# Mutations in a minibinder against imidazoleglycerol-phosphate dehydratase

The target was imidazoleglycerol-phosphate dehydratase, a histidine biosynthesis enzyme, from Betaproteobacteria. Its site comprised strands, neighboring helices and loops, against which a 77-residue minibinder placed two helices and their connecting loop.

Target: MFNNLNKEFIILRITKETKVRIKLNFKNFKNSIIKTKINFLNHMLKQFSFFSSINIIIEAVGDNFIDDHHLVEDIGICLGKIFNKLLKYKKGINRYGLSYVPLDDSLSRVIVDISGRSFLIYDVKYNEKNINNFNLNLIKEFFIAFVNNSKMNIHIKNLYGKNSHHQCESIFKSFGISIKKAIKINKNYIPSTKGIL

Starting binder: GMTEEEAEAELDRLRDQADATQDRIIELAPPGSEPGPEVELLVKELQELIRALERALDRLERAAREAERRARRRRRR

All structures and binding changes described here were computed, and none was measured. Each step mutated the current lead, initially the starting binder, and was compared with it.

## Step 1: V43->R and Q47->R

V43->R with Q47->R was computed to be strongly unfavorable. In the binder's second helix, V43 had rested against target P102 and L107, while Q47 met P102 and hydrogen-bonded to the D104 backbone. The variant could not be reliably placed, perhaps because bulky, charged arginines suited this largely nonpolar patch poorly.

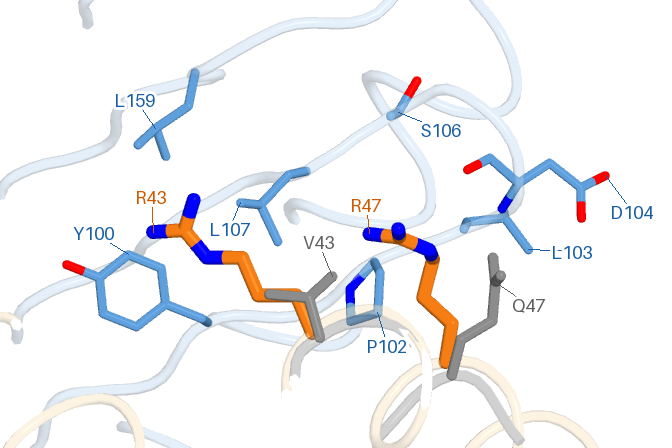
V43->R and Q47->R laid onto the earlier pose near target P102, D104 and L107, with old side chains gray, new ones orange and target residues blue. Throughout, dashed lines are the polar contacts of just the one model drawn; the text goes by what most predictions agree on, which may be fewer bonds.

## Step 2: R15->Q and A29->M

Predicted binding was weaker with R15->Q and A29->M. First-helix R15 had hydrogen-bonded to target S53 and the F50 backbone; glutamine only grazed K180. Loop methionine kept alanine's backbone hydrogen bond to target Y100 and added packing there, but binder P31 lost target L98 and I111, and P35 lost L159. Either mutation could have been responsible.

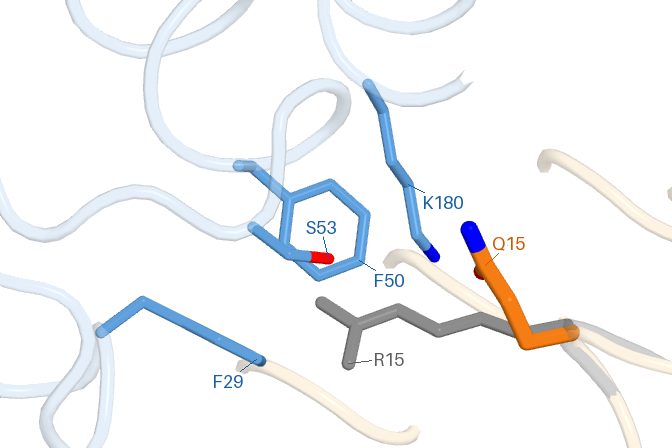
R15->Q near target F50, S53 and K180.

## Step 3: L46->K

L46->K gave a much poorer predicted binder. This second-helix leucine had lain against target P102, and no dependable pose emerged with lysine, probably because burying its charge was costly.

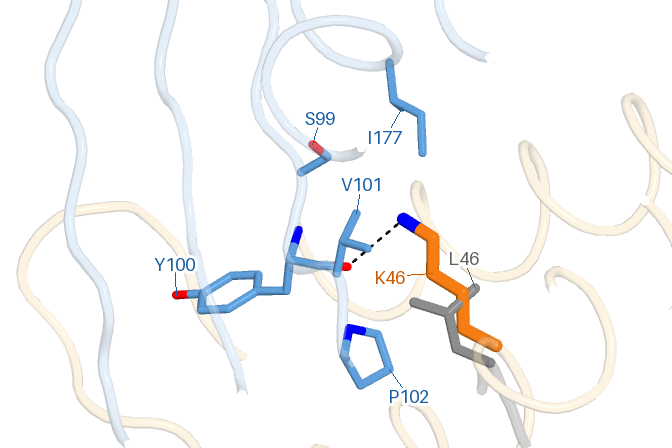
L46->K near target V101, P102 and I177.

## Step 4: R15->M

R15->M was predicted to destabilize the complex. Methionine leaned on target F50 and removed a like charge near K180, which gained a salt bridge with binder D19. These gains apparently did not repay the loss of arginine's hydrogen bonds.

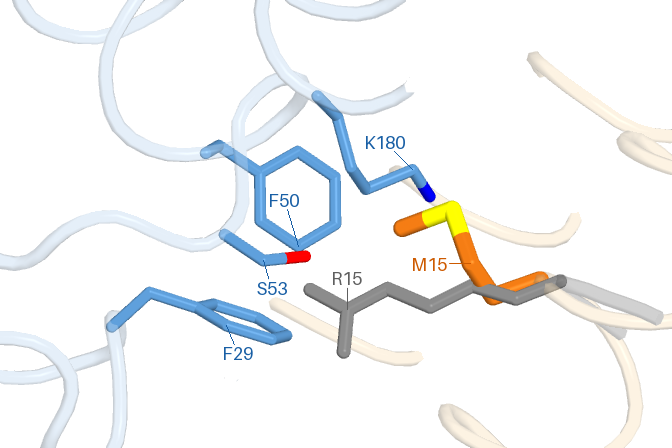
R15->M beside target F50, S53 and K180.

## Step 5: I26->F and L57->V

Together, I26->F and L57->V made predicted binding far weaker. First-helix I26 had contacted target L98 and Y100, and second-helix L57 target F29 and F50. The variant's pose was uncertain; crowding by phenylalanine and a gap left by valine were both plausible causes.

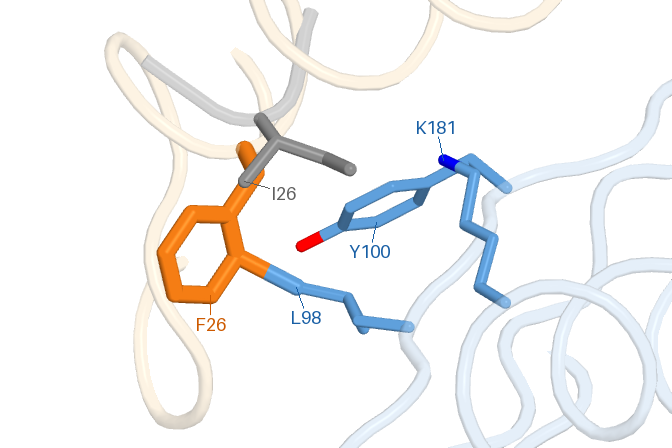
I26->F near target L98 and Y100.

## Step 6: E61->D

E61->D was computed to be unfavorable. Shortening this second-helix side chain exchanged a glancing contact with target K30 for one with N31. The contacts did not explain the result, although aspartate generally favors helices less than glutamate does.

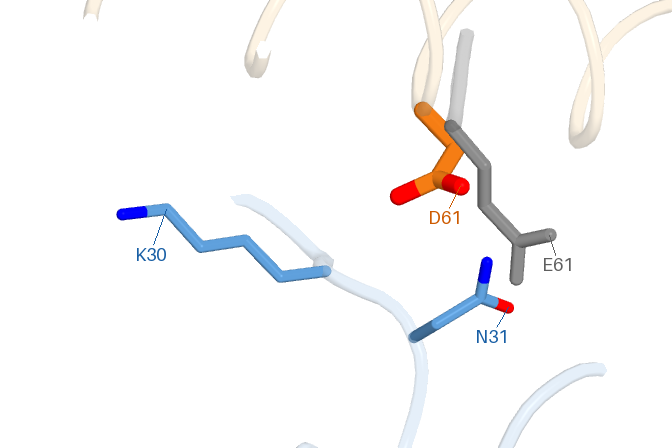
E61->D near target K30 and N31.

## Step 7: R51->N

The R51->N variant was a poorer predicted binder. Arginine had reached from the second helix to form a salt bridge with target D104. Short, neutral asparagine found no lasting partner, suggesting that the charge pair mattered.

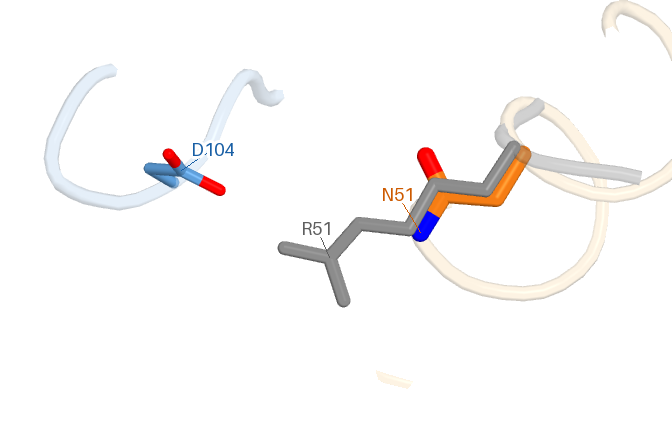
R51->N near target D104.

## Step 8: Q47->L

Q47->L was predicted to destabilize the complex greatly. Leucine contacted target P102 and L103 but, lacking an amide, gave up the hydrogen bond to the D104 backbone. Binder D23 also lost its salt bridge with target K181. Nonpolar contact seemed a poor substitute for these polar interactions.

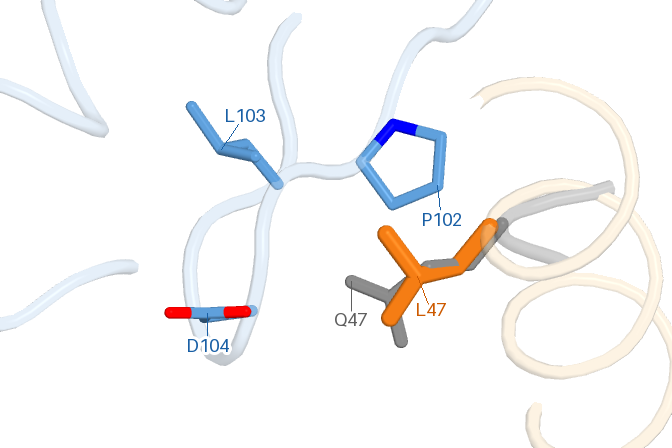
Q47->L beside target P102, L103 and D104.

## Step 9: V43->L

Predicted binding was stronger with V43->L, which became the current lead. Leucine met the same target residues as valine, P102 and L107. Its extra carbon may have filled the space better without adding charge, and it also favors helices more.

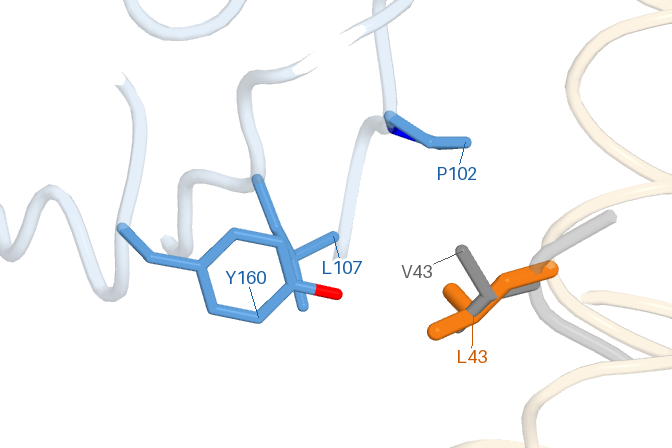
V43->L beside target P102 and L107.

## Step 10: E54->L

E54->L left predicted binding about the same and was not kept. Second-helix glutamate had formed a salt bridge with target K173 while lying near like-charged E169. Leucine instead met target F50 and F51, and binder L57 gained contact with target F29. Packing apparently offset the lost, mixed electrostatics.

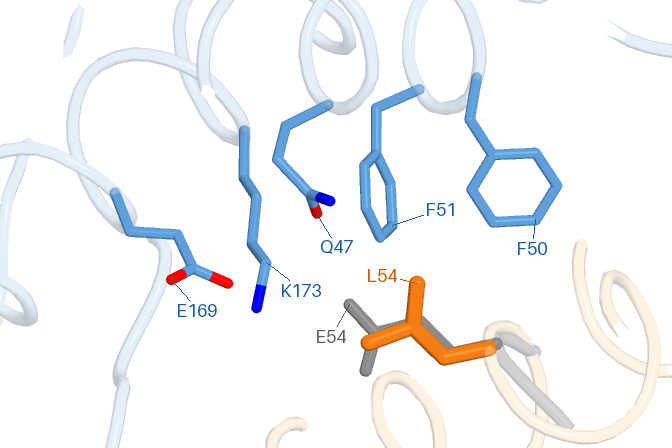
E54->L among target F50, F51, E169 and K173.

## Step 11: I26->A and L53->K

Combining I26->A and L53->K was computed to be highly unfavorable. Alanine scarcely reached isoleucine's target partners, L98 and Y100. Second-helix L53 had lain against target F50, whereas lysine only brushed F50 and F51. Binder P35 also lost target Y100. Nonpolar packing thinned on both helices, so neither mutation could be singled out.

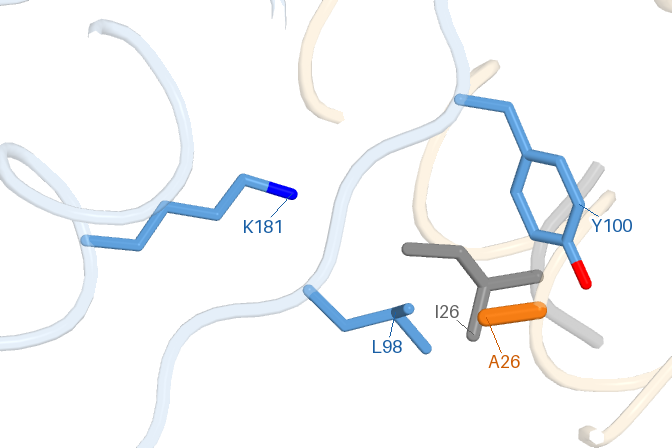
I26->A near target L98 and Y100.

## Step 12: L60->F

L60->F was computed to be roughly neutral and was not adopted. Both side chains at this second-helix position only skimmed target F29 and K30, so the ring probably had little to grip. Binder E61 gained packing and a hydrogen bond with target N31, without evident benefit.

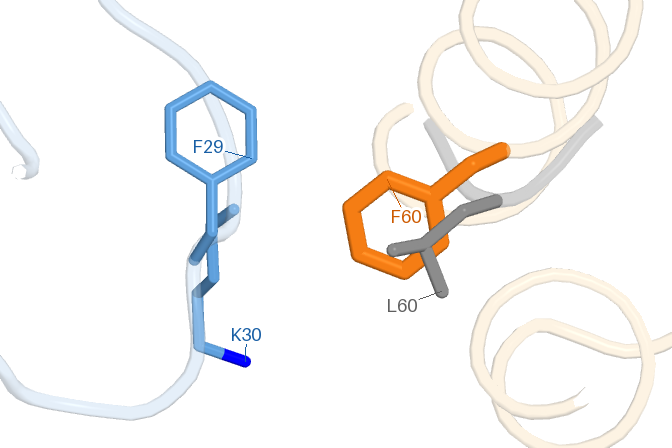
L60->F near target F29 and K30.

## Step 13: E8->L

Predicted binding hardly changed with E8->L, and the current lead stood. Leucine in the first helix settled against target N28, which glutamate had only grazed, and binder R15 regained its hydrogen bond to the target F50 backbone. Covering a polar loop residue presumably offered little.

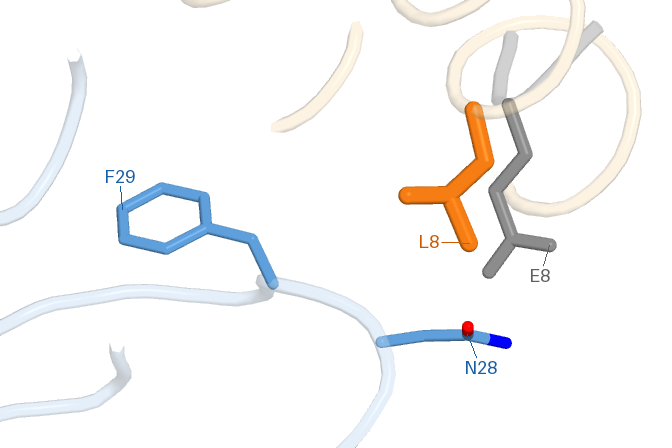
E8->L near target N28 and F29.

## Step 14: A29->F and L53->M

A29->F with L53->M gave a better predicted binder, which became the current lead. The loop phenylalanine retained the backbone hydrogen bond to target Y100 and added packing against Y100 and L159. Flexible methionine extended leucine's contact with target F50 to F51.

Binder P31, L57 and E61 gained contact with target R109, F29 and N31, respectively, while P35 lost Y100 and L159. Fuller nonpolar coverage was a plausible explanation, but neither mutation was tested alone.

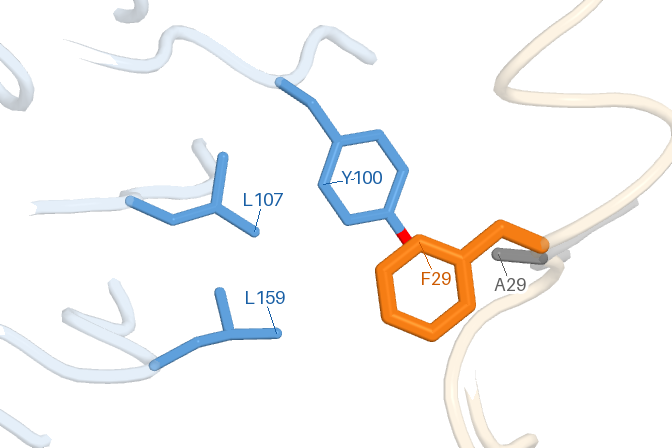
A29->F near target Y100, L107 and L159.

## Step 15: P31->F and L57->V

P31->F with L57->V was predicted to destabilize the complex severely. Phenylalanine added target I111 to proline's partners, L98 and R109, and binder F29 reached target L107. However, valine kept target F50 while losing target F29, and binder R15 lost its hydrogen bond to target S53. Removing proline's constraint on the loop, shortening residue 57, or both may have outweighed the gains.

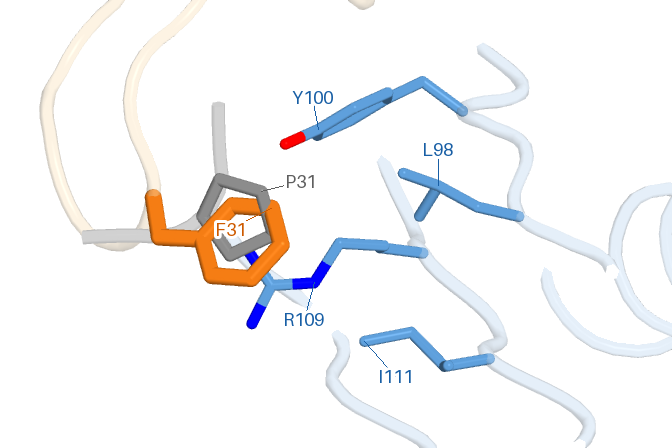
P31->F near target L98, R109 and I111.

## Step 16: L57->M

L57->M made little difference to predicted binding and was not retained. Methionine stayed against target F50 but lost target F29. That loss was therefore unlikely to explain the valine variants by itself; valine's short, branched shape or the accompanying mutations may have mattered more.

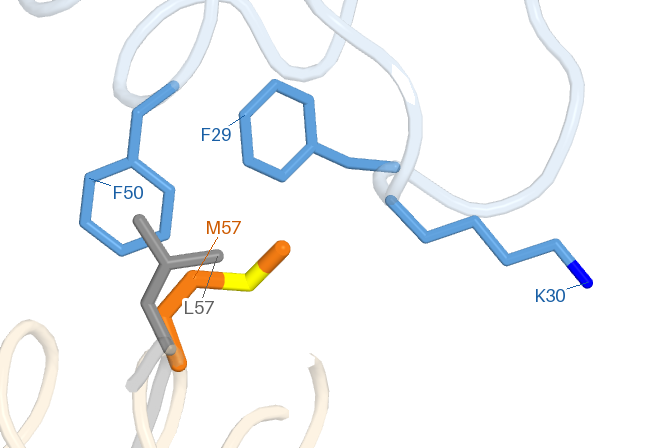
L57->M near target F29 and F50.

## Step 17: F29->M and L46->F

Predicted binding was weaker after F29->M and L46->F. Methionine still touched target Y100 but lost the backbone hydrogen bond and the L159 contact. Phenylalanine at 46 reached beyond target P102 to V101 and I177. Binder P35 gained target Y160, while P31 lost L98 and R109. Either mutation may have displaced the loop.

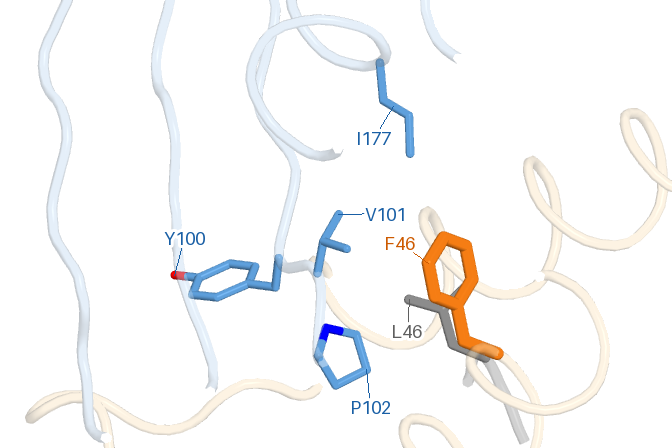
L46->F near target V101, P102 and I177.

## The final design and what the target favors

The best design carried V43->L, A29->F and L53->M. Its predicted binding was much stronger than the starting binder's, and its interface was modelled with confidence.

Final binder: GMTEEEAEAELDRLRDQADATQDRIIELFPPGSEPGPEVELLLKELQELIRAMERALDRLERAAREAERRARRRRRR

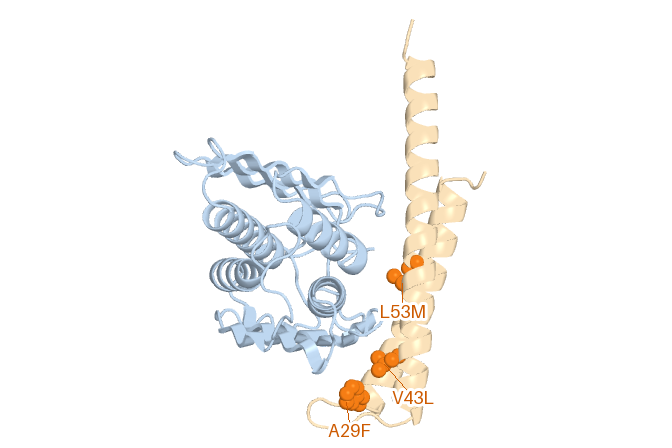
The final complex, with the target pale blue, the binder pale orange and side chains differing from the start as orange spheres.

The predictions favored well-fitted nonpolar side chains over two target patches. Along the strand region, binder I26 and P31 covered target L98, binder I26 and F29 met Y100, and binder L43 and L46 covered P102. On the helical patch, binder I50, M53 and L57 covered target F50 and F51, with methionine tolerated at 57. Support for F29 and M53 came only from combined mutations.

The predictions also favored keeping specific polar partners: binder R15 for target S53, binder Q47 for the target D104 backbone, and binder R51 for the D104 charge. Glutamate was preferred to aspartate at binder position 61, whereas larger or more nonpolar side chains at 8, 54 and 60 brought no clear gain.

The changes to avoid were placing charge against the nonpolar patches, as at binder position 46, and trading polar anchors for packing. Shrinking binder residues 26 or 57, or placing phenylalanine at 26, 31 or 46, also appeared only in poorer predicted binders, though always alongside another mutation.